The target is the Coil containing protein from Pariacacavirus.

Target sequence: MKMSDVFDLPVSQHIDVCEIRSISEIAFSADVLYPAYVFEAINSHDSMVERIAQLEADKAELLETLSLVALDAVAAGGINCFRLANTMLDKHK

Starting binder, a 92-residue minibinder: SEAYERLAEALGDAPPELVRFIDDLLRGRVDTRSPATRAKLRERVREISPKQLLRFFKARYPNLPLGDPDRPSPAKARVAERILRHIAARLQ

A model of the two together, with the target as the first chain:
């Protein structure tokens, strides 16, 4: 479920009332401390989810490459290098 | 042990002594086996396929992102072949 499926984005503060609307109706209206942070979080949620997915894909590619480096180290007799790479792989999965 | 039995299965029902040798190698342990034992193990290593070696690594190091060892990328298959040659050389 995306934030854009729930809220009419972008959300913003009206002059006298902090108002956040769902796509089909007003979700809530409230006085909140630091409302700009709330609006920024809601408005940026879907792009942050997409960026996290991109970072996770990049991490998976890096870990796969490191696994090849680890296996290549074994092939070259570099057991200390293999152990170092394996320790990092264990740490991240 | 049960862990070594699964590793032996991964290597095509390899003898337990070969599994121990490979594990010792990966842990950096000094080999003290006799030349006759090493020669026997070296001949057995020739029967290990790259896919079997990748199964061994996946079983022994489950956090390595190796994917499906039965469908390795060409790069993984080539590295597995090089590891097998290295193991055989260490049994010389």
């Amino acid at each position: 479920m995306k934030m854009s499926d729930v809220f009419d984005l972008p959300v913003s503060q009206h002059i006298d009332v902090c108002e956040i609307r769902s796509i089909s109706e007003i979700a809530f209206s409230a006085d909140v401390l630091y409302p700009a942070y709330v609006f920024e979080a809601i408005n940026s949620h879907d792009s942050m989810v997409e960026r996290i997915a991109q970072l996770e894909a990049d991490k998976a590619e890096l870990l796969e490459t490191l696994s090849l480096v680890a296996l290549d180290a074994v092939a070259a007799g570099g057991i200390n290098c293999f152990r170092l790479a394996n320790t990092m792989l264990d740490k991240h999965k | 042990s049960e862990a070594y039995e699964r590793l032996a299965e991964a290597l095509g029902d390899a003898p337990p002594e070969l599994v121990r040798f490979i594990d010792d190698l990966l842990r950096g342990r000094v080999d003290t086996r006799s030349p006759a034992t090493r020669a026997k193990l070296r001949e057995r290593v020739r029967e290990i396929s790259p896919k079997q070696l990748l199964r061994f690594f996946k079983a022994r190091y489950p956090n390595l992102p190796l994917g499906d060892p039965d469908r390795p990328s060409p790069a993984k298959a080539r590295v597995a072949e090089r590891i097998l040659r290295h193991i055989a050389a260490r049994l010389q």

All the structures and outcomes here are computed, so they are a model's predictions of binding and not measurements.

The first trial changes L to W at position 66, in a binder loop, where the leucine only grazes the target's S67 and L71. The variant is predicted to bind far more weakly than the starting design, and the model cannot place it on the target with confidence. The indole may be too bulky to fit between the loop and the target helix. The edit is dropped.

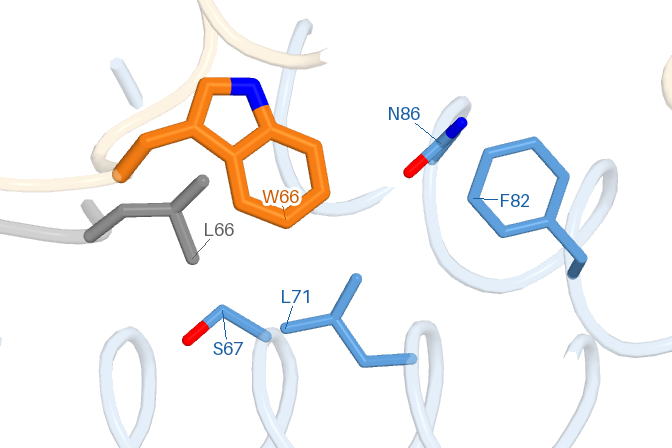
L to W at binder position 66 near the target's S67, L71, F82 and N86, with the old side chain gray, the new one orange and target residues blue. Only one of the repeated predictions is pictured each time, with dashes for its possible hydrogen bonds; the discussion ignores those that don't recur across predictions.

Trial 2, also from the starting design, changes I to T at position 83 in the binder's fifth helix. The isoleucine rests on the target's L71, V74 and A75. This edit comes out far behind in the prediction, with no reliable pose. Threonine keeps the beta branch but is smaller and brings a hydroxyl to a nonpolar patch, which probably costs packing with nothing gained in return.

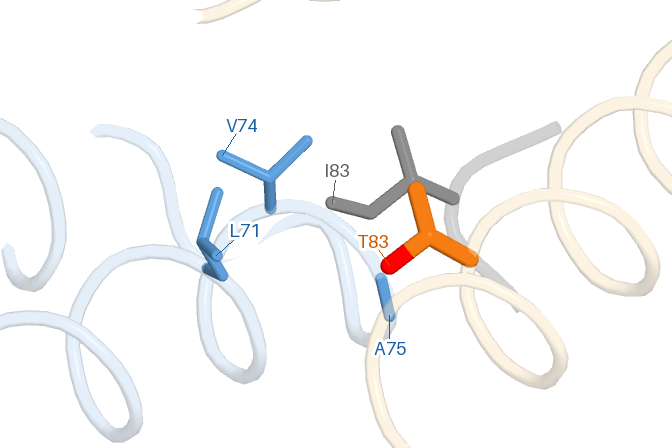
I to T at binder position 83, with the target's L71, V74 and A75.

Trial 3 changes N to F at loop position 63. The asparagine hydrogen-bonds to the target's D90 and lies against both D90 and K93. The edit is predicted to strengthen binding, and it is carried forward in the best design so far. The ring keeps contact with D90 and K93 and extends to the target's N86 and L89. Covering that leucine and the aliphatic parts of its polar neighbors seems to be worth more than an exposed hydrogen bond, even though the binder's F57, Y61 and H86 lose touch with the target's V74, N86 and G77, respectively.

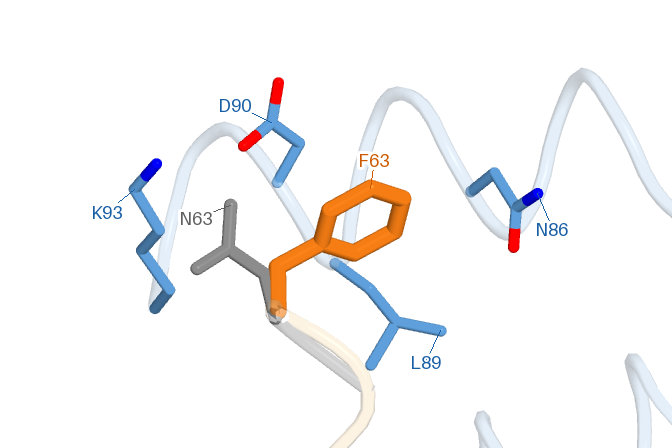
N to F at binder position 63, with the target's N86, L89, D90 and K93.

Trial 4 changes F to L at position 57 in the binder's fourth helix, where the ring sits against the target's L71 and F82. By the model, the variant is much less likely to bind, and its placement is uncertain. Leucine is still hydrophobic, but it probably lacks the reach and flat face needed to span these residues. F57 stays.

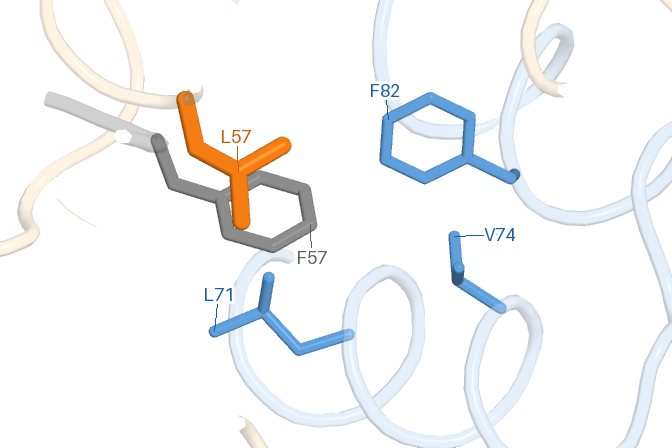
F to L at binder position 57, with the target's L71, V74 and F82.

In trial 5 the edit is L to Y at position 26 in the binder's second helix. The leucine nestles against the target's V74 and F82. The result is a far poorer predicted binder, for which the model finds no convincing arrangement. A long, rigid ring tipped with a hydroxyl may be hard to fit into a nonpolar space that suits leucine.

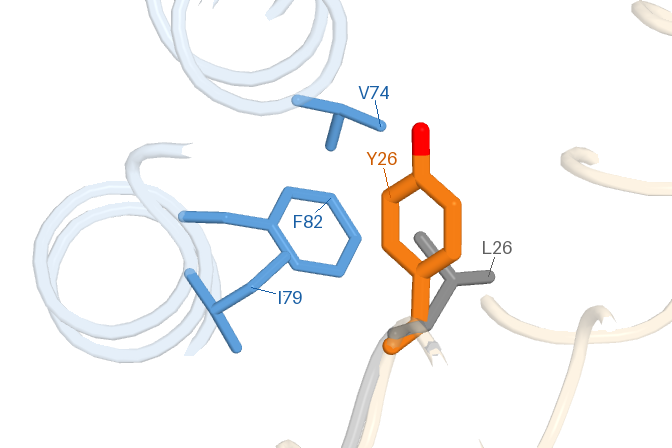
L to Y at binder position 26, laid onto the earlier design's pose, with the target's V74, I79 and F82.

Trial 6 changes I to L at position 83, the binder residue seated on the target's L71, V74 and A75. Predicted binding weakens sharply, and no trustworthy pose emerges. The two side chains are isomers, so greasiness alone cannot be what matters. Taken with the threonine result, this suggests that the site needs both the nonpolar bulk of isoleucine and its particular branching.

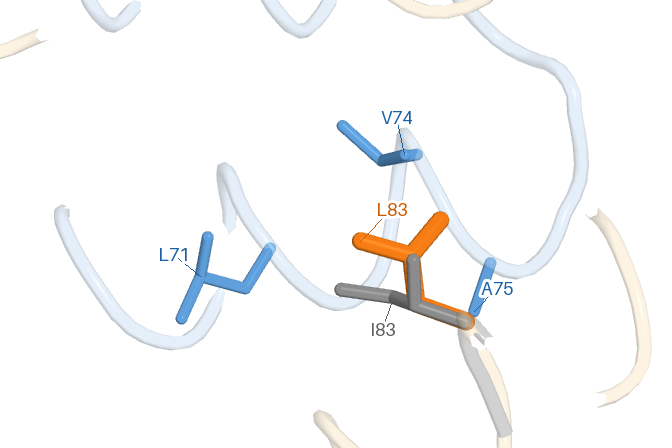
I to L at binder position 83, laid onto the earlier design's pose, with the target's L71, V74 and A75.

Trial 7 changes L to M at loop position 64, where the leucine contacts the target's L89. The variant is predicted to bind more tightly, and M64 joins F63 in the best design so far. Methionine keeps L89 and also reaches the target's S67 and L71. Around it, the backbone of the binder's P65 gains a hydrogen bond to S67, and its L66 settles onto L71, while farther off its H86 regains the target's G77. The longer, unbranched chain probably threads between the target helices and lets the loop sit closer.

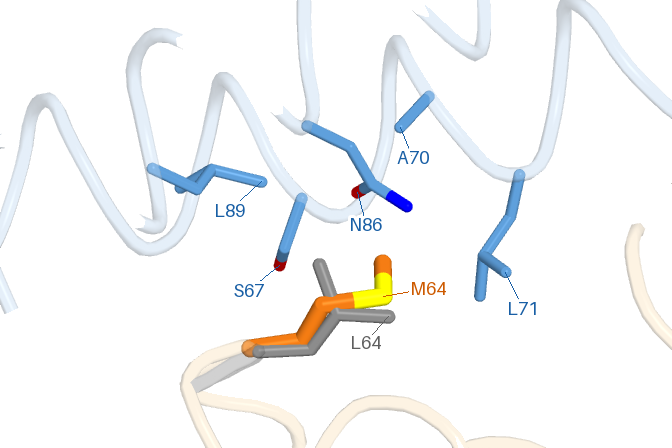
L to M at binder position 64, with the target's S67, A70, L71, N86 and L89.

Trial 8 changes H to E at position 86 in the binder's fifth helix, where the histidine lies on the target's A75 and G77. The prediction is essentially unchanged, so the edit is not kept. Glutamate touches the same residues. New hydrogen bonds link the binder's R27 backbone to the target's R83 and the binder's R90 to the target's G77 backbone, while the binder's P65 slips off the target's L89. Position 86 seems exposed enough to carry a charge.

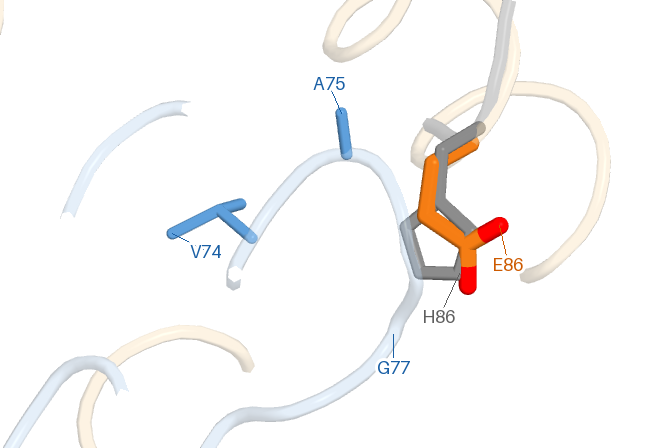
H to E at binder position 86, with the target's V74, A75 and G77.

For trial 9 the edit is L to Q at position 54 in the binder's fourth helix, a residue that just brushes the target's L71. It falls far behind in the prediction and yields no dependable pose. So faint a contact hardly explains the loss. The leucine may support the binder's own core, which a polar amide could unsettle.

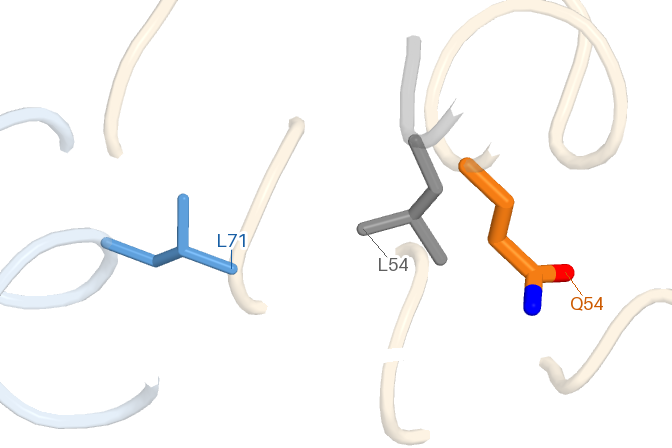
L to Q at binder position 54, laid onto the earlier design's pose, with the target's L71.

Trial 10 changes L to S at loop position 66, where the leucine now leans on the target's L71. The model rates this variant as much less likely to bind. Serine makes no consistent contact with the target, and is presumably too small and polar to cover L71 or brace the loop.

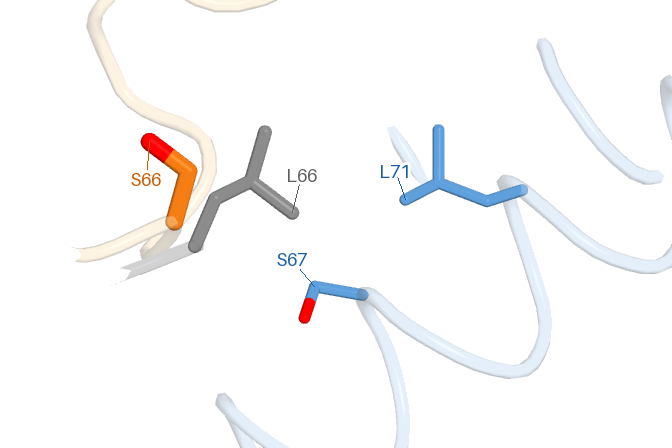
L to S at binder position 66, with the target's S67 and L71.

Trial 11 changes L to E at position 66, replacing that same neighbor of the target's L71. This is predicted to weaken binding greatly. Glutamate finds no lasting partner on the target. The binder's P65 loses its hydrogen bond to the target's S67 and its V79 leaves the target's D72, although its Y61 picks up the target's N86. With large, small and charged replacements all faring badly, the position appears to need a medium-sized nonpolar side chain.

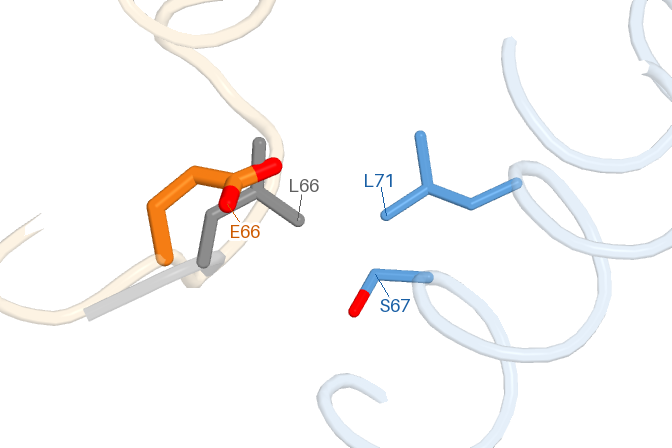
L to E at binder position 66, with the target's S67 and L71.

Trial 12 changes L to E at position 25 in the binder's second helix, which skims the target's I79. Predicted binding stays about level, and the leucine is retained. Glutamate is just as marginal a neighbor of I79, so its charge can probably stay in solvent. The hydrogen bond from the binder's P65 to the target's S67 disappears here too, which suggests that this bond is not decisive on its own.

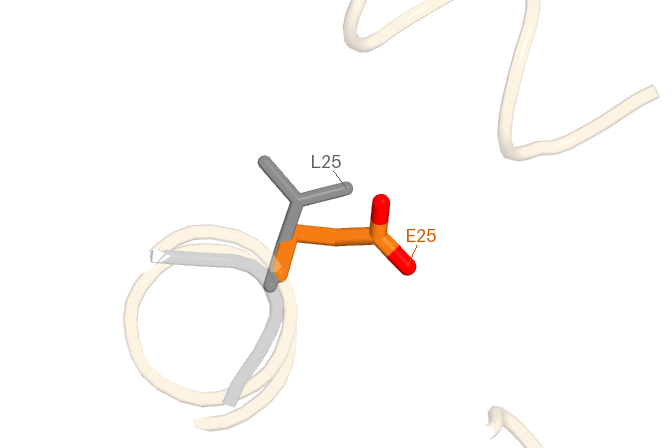
L to E at binder position 25, with no target residue close enough to be drawn.

Trial 13 changes L to M at position 26, where the binder meets the target's V74 and F82. The variant comes out behind in the prediction, though by less than the tyrosine did. Methionine touches the same residues. Elsewhere, the binder's R27 backbone bonds to the target's R83 and its V79 loses the target's D72. These shifts offer no clear explanation, but compact leucine may fill the space better than either a flexible chain or a large ring.

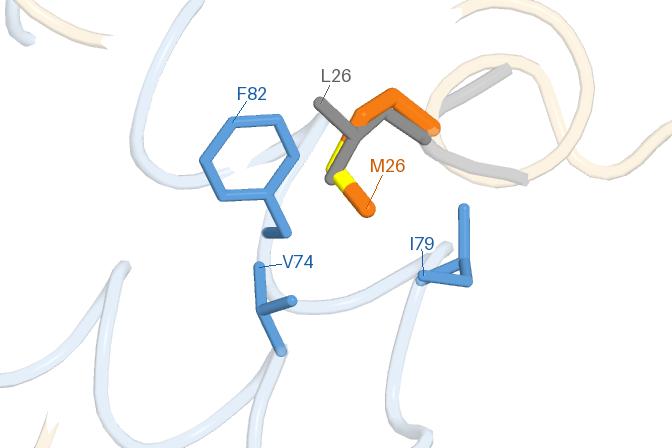
L to M at binder position 26, with the target's V74, I79 and F82.

Trial 14 changes K to I at position 76 in the binder's fifth helix. This lysine formed a salt bridge with the target's E64 in the starting design, but now only glances off the target's L68. The variant is about as likely to bind, by the model, and is not adopted. Isoleucine also stays at the fringe of L68. The binder's V79 gains contact with L68, while its P65 loses L89 and the bond to S67 on the target. The lysine's charge appears to contribute little at this stage.

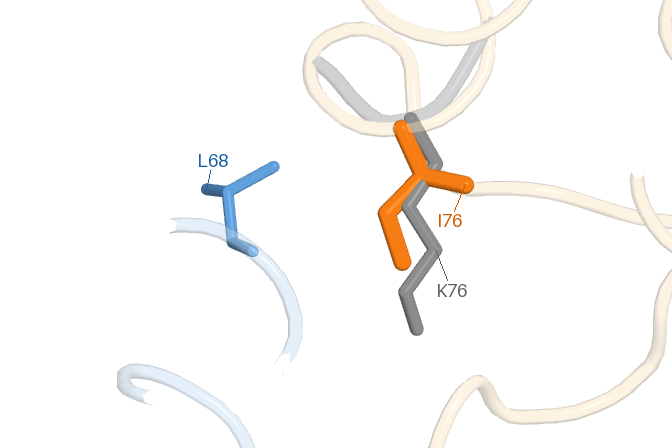
K to I at binder position 76, with the target's L68.

In trial 15 the edit is H to F at position 86, beside the target's A75 and G77. It comes out roughly even with the best design so far, which keeps its histidine. The phenyl ring trades A75 for the target's V74 and I79 and holds on to G77, while the binder's P65 loses the target's L89. Extra hydrophobic contact at this edge seems to bring no net benefit.

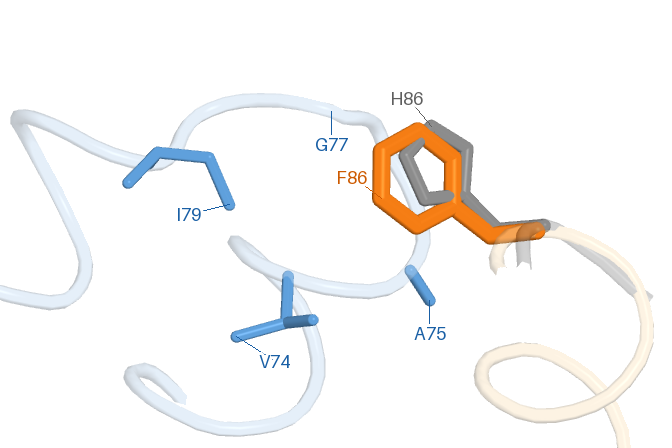
H to F at binder position 86, with the target's V74, A75, G77 and I79.

Trial 16 changes H to Q at position 86, again replacing the ring that lies on the target's A75 and G77. Predicted binding is neither stronger nor weaker, and the edit is set aside. Glutamine preserves both contacts. Since acidic, aromatic and amide side chains all do about as well as histidine, this position probably has little say in recognition.

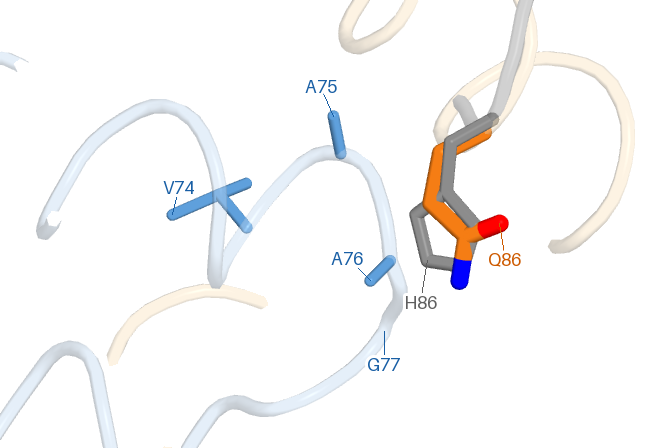
H to Q at binder position 86, with the target's V74, A75, A76 and G77.

Trial 17 changes A to H at position 75 in the binder's fifth helix, where the alanine scarcely reaches the target's L68. The variant is a comparable predicted binder, so alanine stays. Histidine does rest against L68, but the binder's P65 and H86 lose the target's L89 and A75, respectively. There appears to be room for a larger residue here, with little reward for filling it.

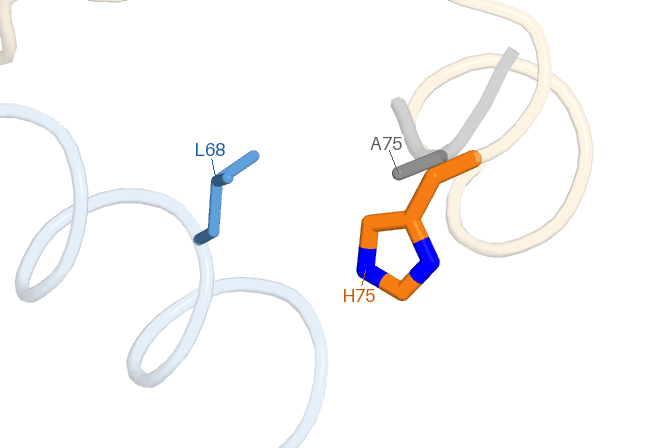
A to H at binder position 75, with the target's L68.

Trial 18 changes F to L at position 57, this time with M64 present and the ring touching the target's L71, V74 and F82. The variant is predicted to bind more weakly, a milder loss than in trial 4. Leucine lets go of V74 and F82 and only grazes L71, which supports the idea that it is too short. The better-seated loop may cushion the loss, but phenylalanine is favored in both backgrounds.

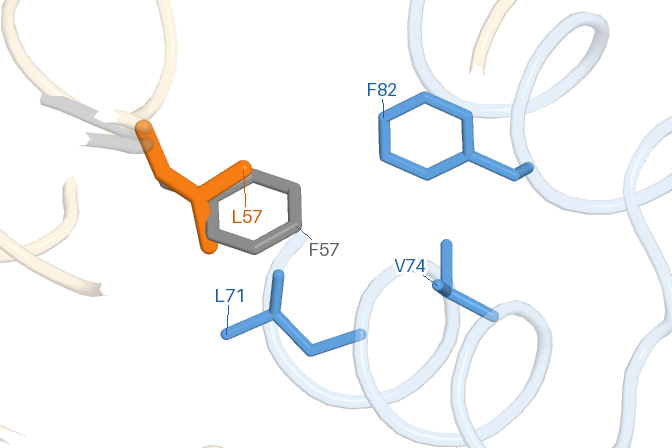
F to L at binder position 57 in the design carrying M64, with the target's L71, V74 and F82.

Trial 19 changes F to D at loop position 63, where the ring covers the target's N86, L89, D90 and K93. The edit lands far behind in the prediction. Aspartate forms a salt bridge with K93, but it gives up N86 and L89 and puts a negative charge close to D90. Repulsion and lost packing probably outweigh the ion pair, in keeping with the ring's earlier advantage over asparagine.

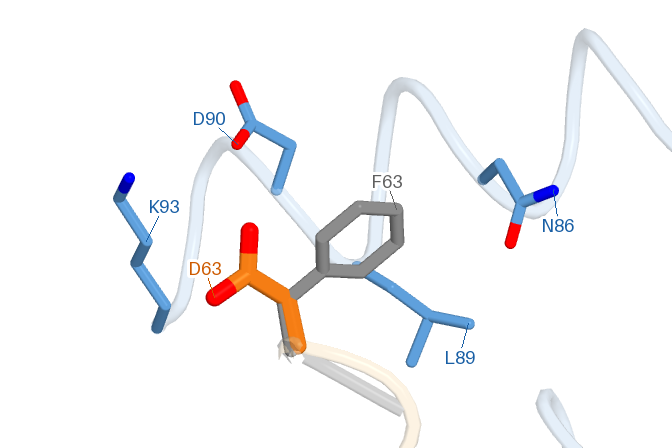
F to D at binder position 63, with the target's N86, L89, D90 and K93.

The overall best is the design from trial 7, carrying N to F at position 63 and L to M at position 64. It is a far better predicted binder than the starting design, and the model is confident of its interface.

Final binder sequence: SEAYERLAEALGDAPPELVRFIDDLLRGRVDTRSPATRAKLRERVREISPKQLLRFFKARYPFMPLGDPDRPSPAKARVAERILRHIAARLQ

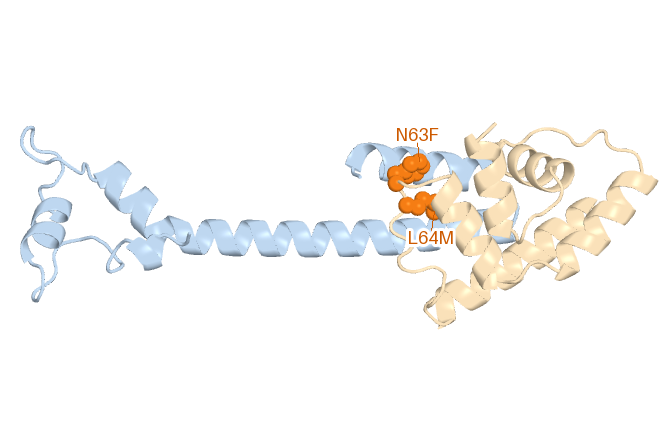
The final complex, with the target pale blue, the binder pale orange and the side chains that differ from the start as orange spheres.

The predictions favor a binder that covers the target's hydrophobic surface at L71, V74, F82 and L89 with closely fitted side chains. On the binder, that means leucine at 26, an aromatic ring at 57, isoleucine at 83 and leucine at 66, with leucine also kept at 54, possibly for the fold. In the loop, they favor phenylalanine at 63 to lie across the target's L89 and its polar neighbors, and methionine at 64 to reach from L89 to L71. The binder's Y61, P65 and V79, and the salt bridge from its R82 to the target's D72, complete the modelled interface, though no trial edits them.

Binder positions 25, 75, 76 and 86 accept the replacements tried with no predicted gain. The things to avoid, by these predictions, are polar or charged residues at 54, 66 and 83, oversized rings at 26 and 66, and an acid at 63 beside the target's D90. Even conservative hydrophobic swaps at 26, 57 and 83 are predicted to weaken binding, so shape seems to matter here as much as hydrophobicity.